The target is a SinR family protein from Bacteroidaceae, or possibly one domain of it.

Target sequence: MKVYIFIYNNSLGNEEETKELLNSIREISDWRTDIRNTFLIKSTLEANELADIIIKNKPQARFLISEIAENRQGWLPKDAWKFIKD

Starting antibody Fv (chains H: and L:, each numbered sequentially; target residues carry no prefix): VH: QVQLVQSGAEVRKPGASVTVSCKTSGYTFLDDNIVWVRQAPGQGLEWMGVIFIFLNKAYFAQKFKGRVTLTRDTSTSTVFMELSSLRSDDTAIYYCARWAERYDDDLLFNIIDFWGQGTLVTVSS VL: DIVMTQSPLSLPVTPGEAASISCRSSQSVTNGEGITFLDWYLQKPGQSPQLLIYLASKRYTGVPHRFSGSGSGTEFTLKISRVEAEDVGVYYCMQTYKQMTFGQGTKVEIK

All structures and effects on binding were computed, not measured.

## Trial 1

H:Y59N and L:G32R were evaluated together and neither helped nor hurt predicted binding. In CDR-H2, tyrosine had hydrogen-bonded to D52 and lain against I55 on a target helix, which the shorter asparagine only grazed. In CDR-L1, arginine gave up a backbone hydrogen bond to N14 but formed a salt bridge with E20, while H:Q62 gained a bond to K56. Gains and losses may have cancelled, and the starting design remained the current lead.

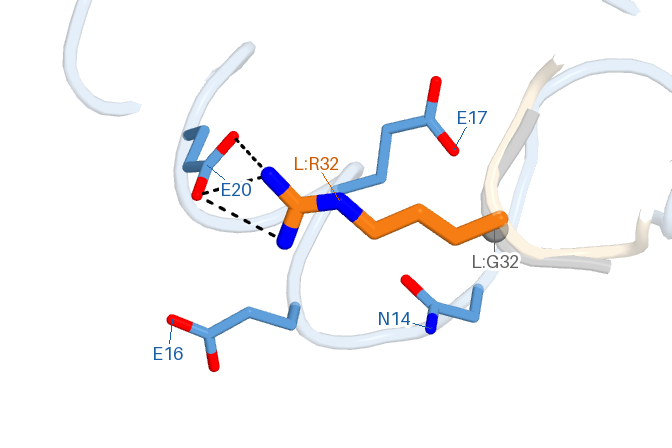
L:G32R beside N14, E16, E17 and E20, with the old side chain in gray, the new one in orange and target residues in blue. In every panel, a dashed line is a polar contact in that particular model; some don't hold up in repeat predictions, and the text doesn't count them.

## Trial 2

For H:L108Q with L:I35T, the computed result was no difference in binding. The CDR-H3 glutamine still rested on R62, as leucine had, and added hydrogen bonds to N9 and, through its backbone, S11. The smaller threonine lost contact with N10, and neighboring CDR-L1 contacts with N14 and S11 lapsed. Neither substitution was kept.

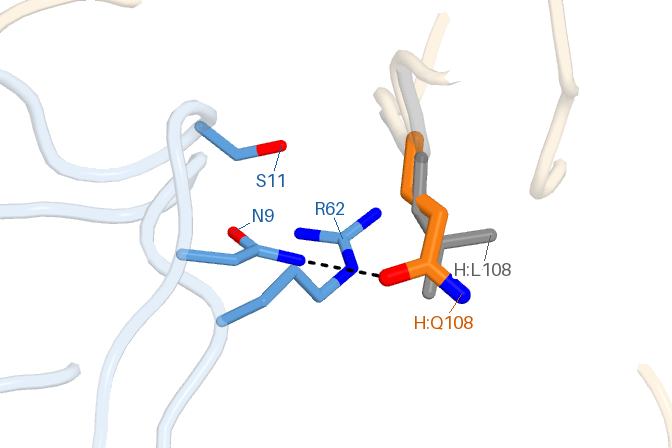
H:L108Q with target residues N9, S11 and R62.

## Trial 3

With H:K57Y, H:E101W, H:L108W and L:G32R, binding was expected to be comparable, so the current lead stood. The aromatic rings at H:57 and H:101 removed salt bridges to D52 and R62, and H:Y59 also let go of D52. In exchange, L:R32 paired with E20, and the backbones of H:W108 and H:F109 bonded to S11 and R62, which may have compensated.

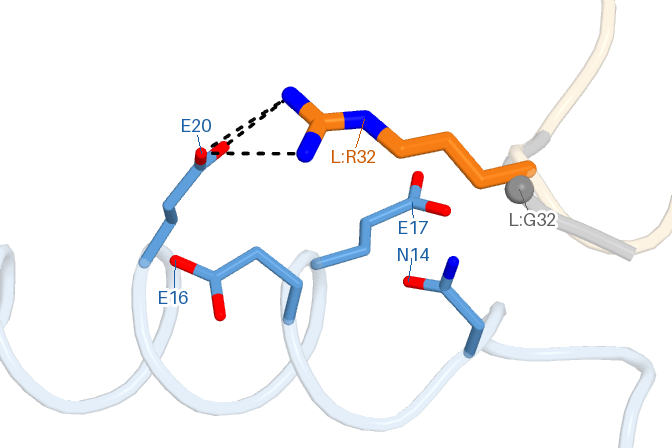
L:G32R near target residues N14, E16, E17 and E20.

## Trial 4

Combining H:F52L, H:D106N, L:Y97A and L:K98N left predicted binding about the same, and none was retained. Leucine covered I55 as phenylalanine had, but H:N106 lost the backbone bond to N10. Alanine in CDR-L3 could not make tyrosine's hydrogen bonds to E17 and K58, and L:98 stayed peripheral. New bonds from L:Q99 to N57, and packing of L:M100 on P59, possibly made up the difference.

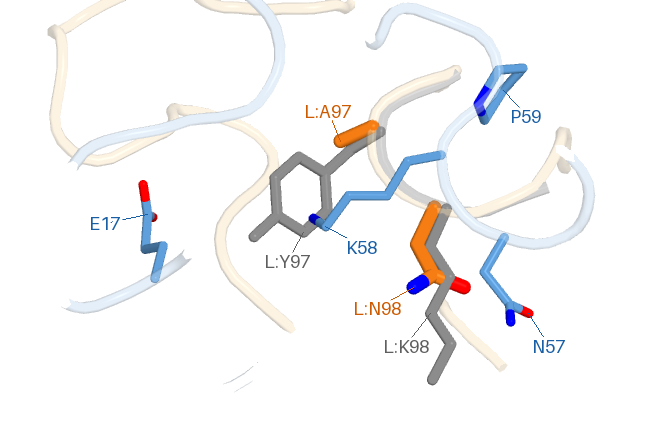
L:Y97A and L:K98N with target residues E17, N57, K58 and P59.

## Trial 5

The modelled consequence of H:Y59F and H:D106P was no change in binding. Without its hydroxyl, the H:59 ring could not hydrogen-bond to D52, yet it lay across D52, I55 and K56. Proline lost the backbone bond to N10. Both bonds therefore seemed dispensable in this combination, though the current lead was unchanged.

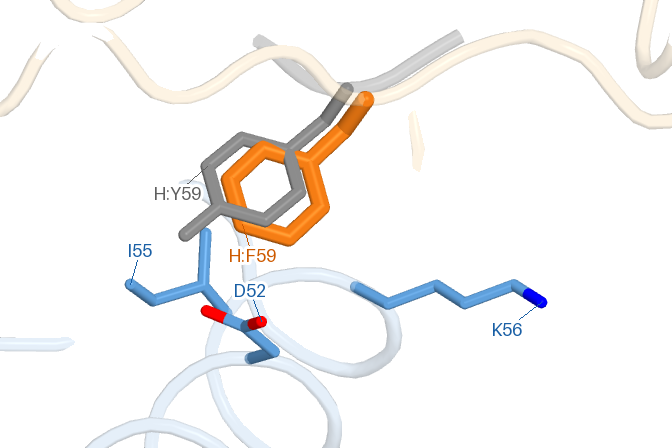
H:Y59F against target residues D52, I55 and K56.

## Trial 6

If H:F109G and L:T96P were made, binding was predicted to be poorer, and both were dropped. Proline still touched Q60, in a target loop, but lacked the hydroxyl with which threonine had bonded to it. H:F109 had hardly met the target, yet CDR-H3 lost contacts with N10 and S11. A flexible glycine may have loosened that loop, although the two effects could not be separated.

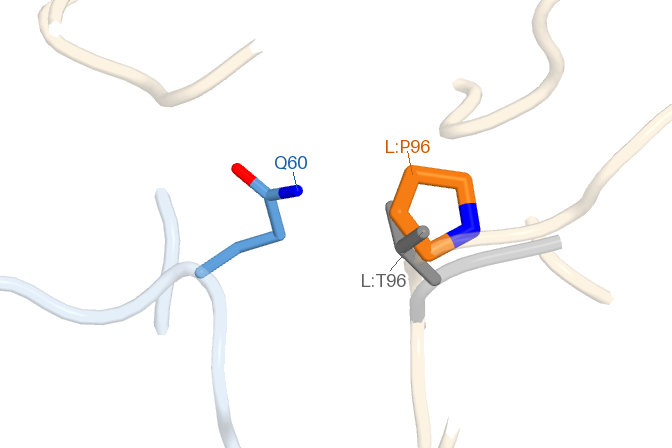
L:T96P next to target residue Q60.

## Trial 7

L:I35S and L:T96S were evaluated together and helped predicted binding. Serine at L:96 preserved the hydrogen bond and packing with Q60 while shedding a methyl group. Serine at L:35 lost isoleucine's contact with N10, and CDR-L1 contacts with N14 and S11 also lapsed. The contacts did not explain the gain, and neither serine could be credited alone. Both were carried forward in the new current lead.

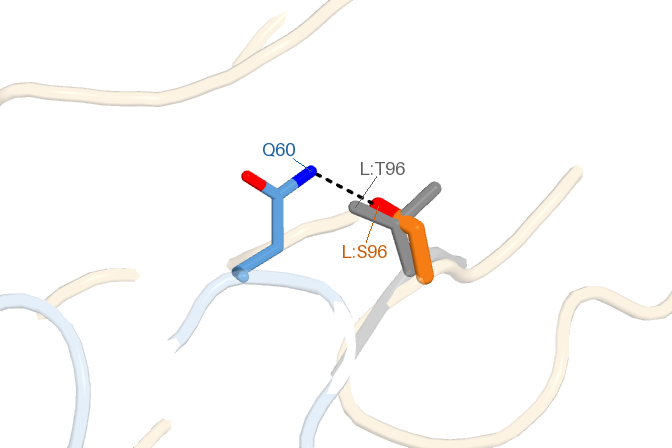
L:T96S next to target residue Q60.

## Trial 8

For H:Y59I with H:F109Y, the computed result was no difference, and neither was adopted. Isoleucine lost the hydrogen bond to D52 but still covered D52, I55 and K56, while H:K57 picked up a bond to N48. H:109 stayed at the margin of Q60 and R62. As with phenylalanine, nonpolar packing at H:59 appeared to be adequate.

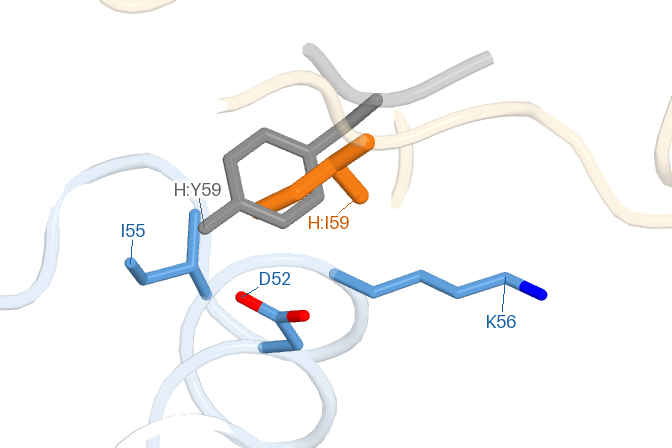
H:Y59I against target residues D52, I55 and K56.

## Trial 9

With H:Y59S, H:E101D, H:L108F and L:Y97R, binding was expected to be much poorer, and the set was discarded. Serine was too small to cover the helix. Arginine formed a salt bridge with E17 but put positive charge beside K58, where tyrosine had bonded to both. H:D101 and H:F108 maintained their contacts, yet H:N110 lost its bond to R62 and H:D106 its bond to N10. Charge repulsion and lost packing were both plausible contributors.

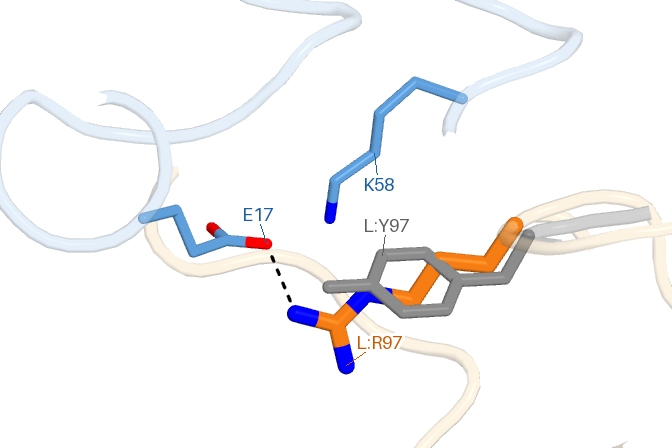
L:Y97R with target residues E17 and K58.

## Trial 10

Together, H:F52L, H:Y59T, L:N31S and L:S96K greatly hurt predicted binding and were rejected. The complex could not be modelled reliably, so only the former contacts offered clues. L:N31 had hydrogen-bonded to the backbone of N10 and S11, which a shorter serine might not reach. Lysine might have crowded Q60, and threonine offered the helix less surface than tyrosine.

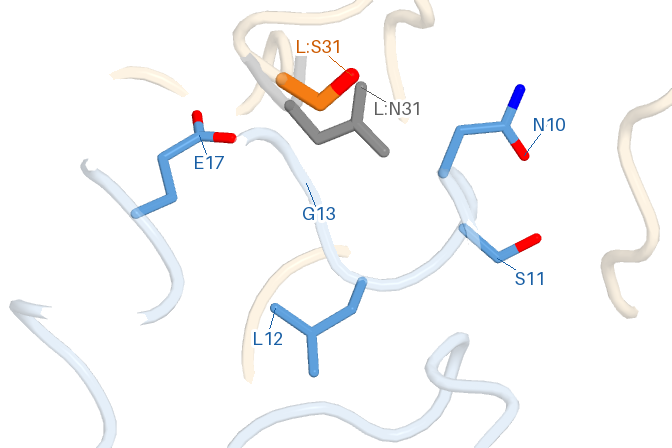
L:N31S by target residues N10, S11, L12, G13 and E17.

## Trial 11

The modelled consequence of H:E101D, H:L107Y, H:L108F and H:F109S, all in CDR-H3, was a loss of binding strength. Aspartate kept the salt bridge to R62, and H:109 remained marginal. However, tyrosine lost leucine's packing on N10 and S11, and H:F108 lost the backbone bond to S11. This suggested a poorer fit against that target loop, and the current lead stayed.

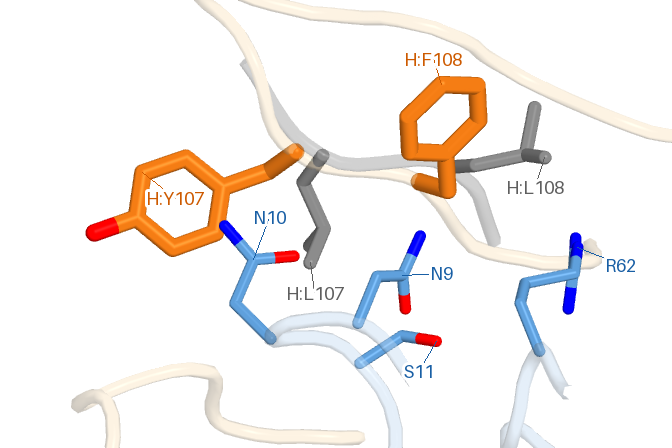
H:L108F and H:L107Y with target residues N9, N10, S11 and R62.

## Trial 12

If H:Y59T, H:D106G, L:G32A and L:S96Y were made, binding was predicted to be far poorer, so none was kept. No dependable pose emerged. The original residues had hydrogen-bonded to D52, N10, E17 and Q60, respectively. Like trial 10, this one combined threonine at H:59 with a large side chain at L:96, leaving both under suspicion.

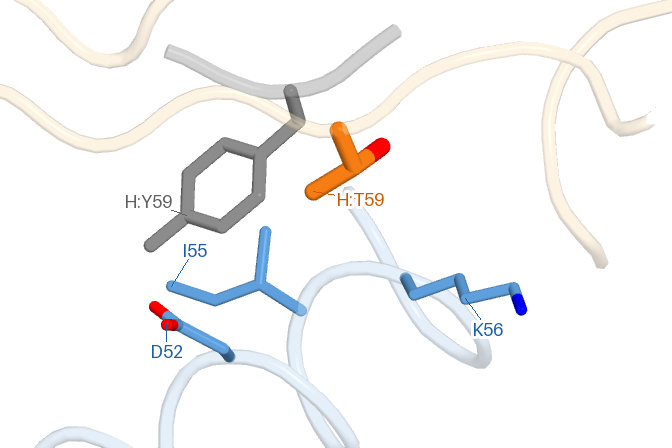
H:Y59T by target residues D52, I55 and K56.

## Trial 13

H:L108Y, L:N31S, L:G32S and L:F37H were evaluated as a set and sharply weakened predicted binding. Again the placement was too uncertain to read contacts. The substitutions touched residues that had held N10, S11, G13 and E17 on one side and Q60 and R62 on the other. L:N31S recurred from trial 10, hinting that the asparagine mattered without isolating it. All four were discarded.

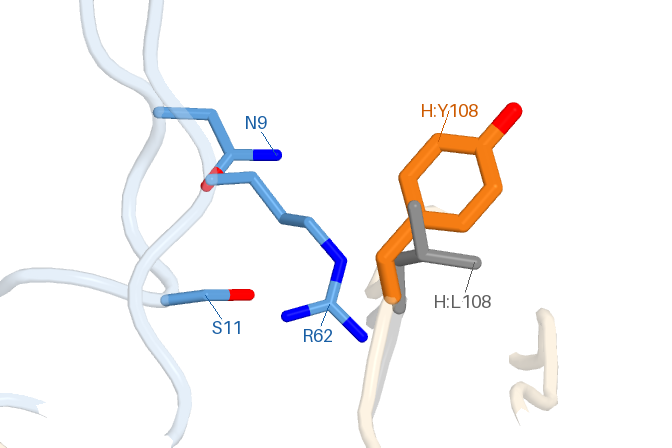
H:L108Y by target residues N9, S11 and R62.

## Trial 14

For H:K57Y with H:L108F, the computed result was weaker binding, and the pair was dropped. Tyrosine replaced the salt bridge to D52 with a neutral hydrogen bond and packing, while H:Y59 lost its own bond to D52. Phenylalanine reproduced leucine's contacts. Lost charge pairing was a possible cause, but H:K57Y had been tolerated in trial 3, whereas every design with H:L108F had fared worse.

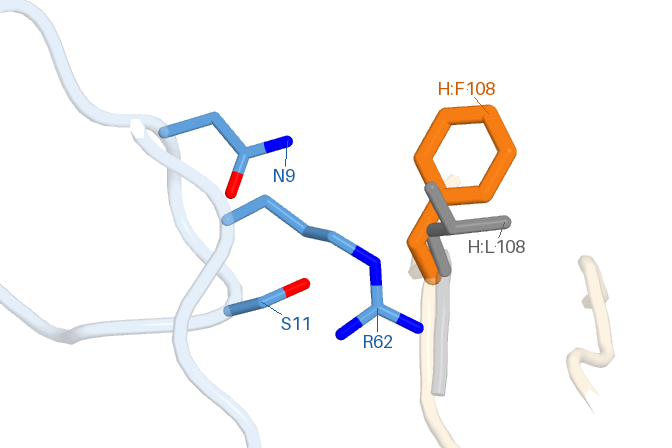
H:L108F with target residues N9, S11 and R62.

## Trial 15

With H:F52L, L:F37Y, L:K98G and L:Q99P, binding was expected to be better, and all four entered the current lead. L:Y37 kept the ring on Q60 while its added hydroxyl bonded to the backbone of S11, linking two target loops. L:P99 settled against N57, L:G98 remained peripheral and H:L52 still covered I55. The new hydrogen bond and proline packing were plausible sources of the gain, though neither was tested alone.

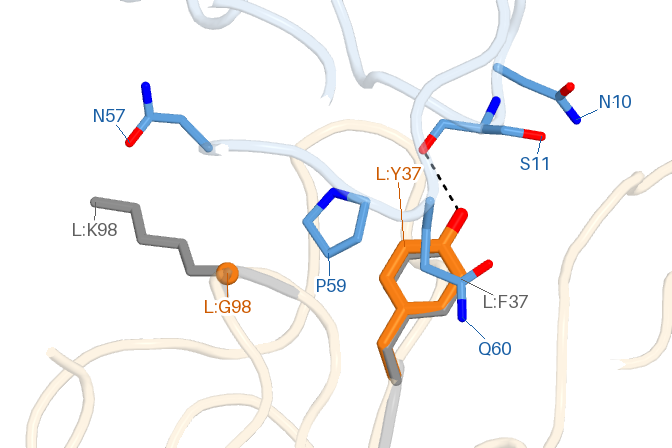
L:F37Y and L:K98G with target residues N10, S11, N57, P59 and Q60.

## Trial 16

Introducing H:L52M, H:W99Y, H:F109M and L:G32K severely hurt predicted binding, and the current lead held. No trustworthy complex was obtained. H:W99 had pressed its broad ring against Q60, a contact that the smaller tyrosine might not reproduce. H:L52 had covered I55 and L:G32 had bonded to E17, so the cause remained open.

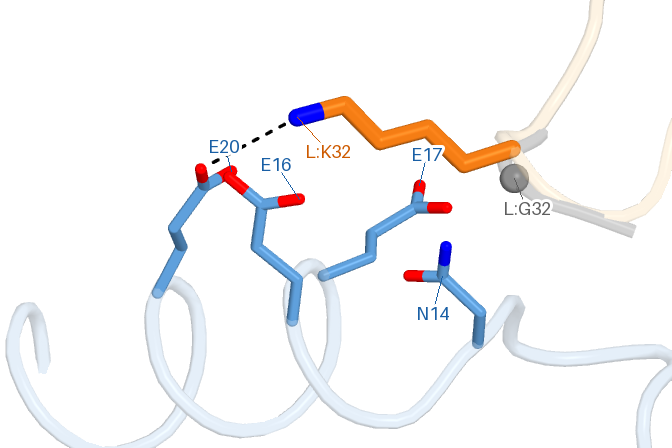
L:G32K by target residues N14, E16, E17 and E20.

## Trial 17

The modelled consequence of H:L107E, H:L108I, L:G32R and L:P99I was a large loss, and none was adopted. Glutamate abandoned leucine's packing on N10 and S11, and H:D106 lost its bond to N10. L:I99 touched K56 instead of N57, while H:I108 preserved its contacts. L:R32 gained salt bridges to E16 and E20, but these apparently could not offset the disruption elsewhere.

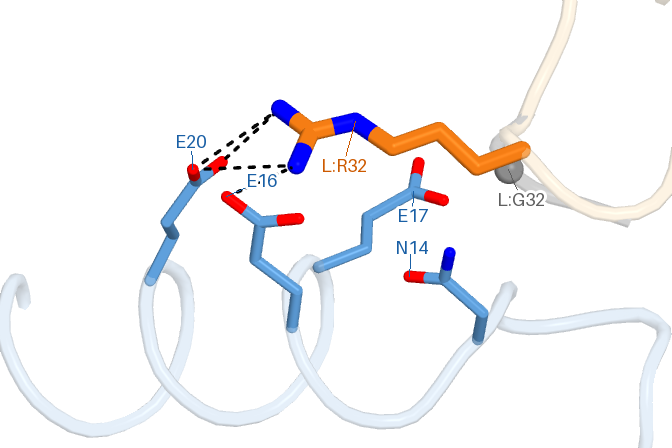
L:G32R near target residues N14, E16, E17 and E20.

## Trial 18

If H:Y103K and H:L108Q were made, binding was predicted to be comparable, so neither was carried forward. H:103 had no stable contact with the target as either residue. Glutamine again added a hydrogen bond to N9 while holding S11 and R62, but the H:D106 bond to N10 disappeared, perhaps an even exchange.

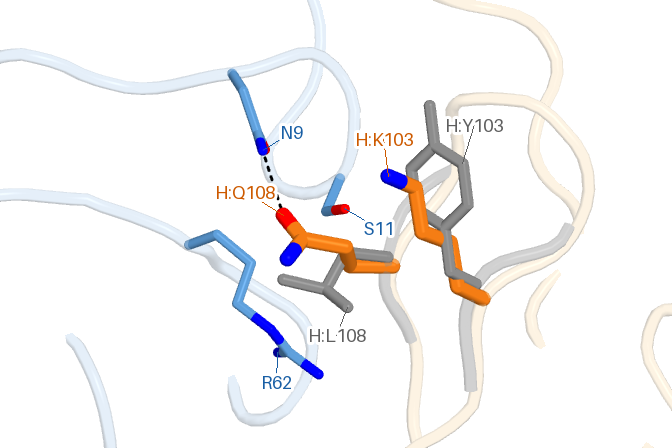
H:L108Q and H:Y103K with target residues N9, S11 and R62.

## What the predictions favor

The best design came from trial 15 and carried H:F52L, L:I35S, L:F37Y, L:T96S, L:K98G and L:Q99P. Its predicted binding was far better than that of the start, with moderate confidence in the modelled interface.

Final sequence: VH: QVQLVQSGAEVRKPGASVTVSCKTSGYTFLDDNIVWVRQAPGQGLEWMGVILIFLNKAYFAQKFKGRVTLTRDTSTSTVFMELSSLRSDDTAIYYCARWAERYDDDLLFNIIDFWGQGTLVTVSS VL: DIVMTQSPLSLPVTPGEAASISCRSSQSVTNGEGSTYLDWYLQKPGQSPQLLIYLASKRYTGVPHRFSGSGSGTEFTLKISRVEAEDVGVYYCMQSYGPMTFGQGTKVEIK

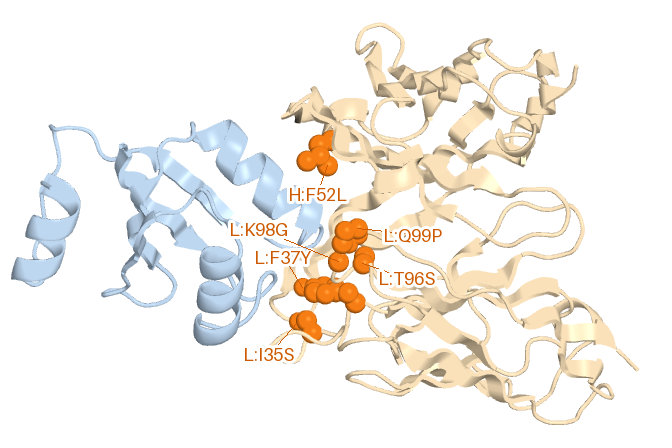
The final complex, with the target in pale blue, the binder in pale orange and side chains that differ from the start as orange spheres.

Because substitutions always came in groups, these preferences are inferences. The predictions favored a binder that held two target loops together. Around Q60, that meant a small hydroxyl-bearing residue at L:96, aromatic packing from H:W99 and L:Y37, and a backbone bond from H:N110. Nearby R62 paired with an acidic residue at H:101. At N10 and S11, they favored backbone hydrogen bonds from L:N31 and the L:Y37 hydroxyl, with leucine packing at H:107 and leucine or glutamine at H:108.

On the helix, I55 suited a hydrophobic residue at H:52 and a substantial side chain such as tyrosine, phenylalanine or isoleucine at H:59. H:K57 complemented D52, and L:P99 fitted against N57. Neutral L:Y97 could bond to both E17 and K58, although alanine was tolerated when neighbors made new contacts.

The predictions argued against proline or bulky residues at L:96, serine at L:31, serine or threonine at H:59, tyrosine or glutamate at H:107, phenylalanine at H:108 and positive charge beside K58. Extra salt bridges from L:32 to E16 or E20 never accompanied a predicted gain. Modest changes that preserved the hold on Q60 and S11 did best.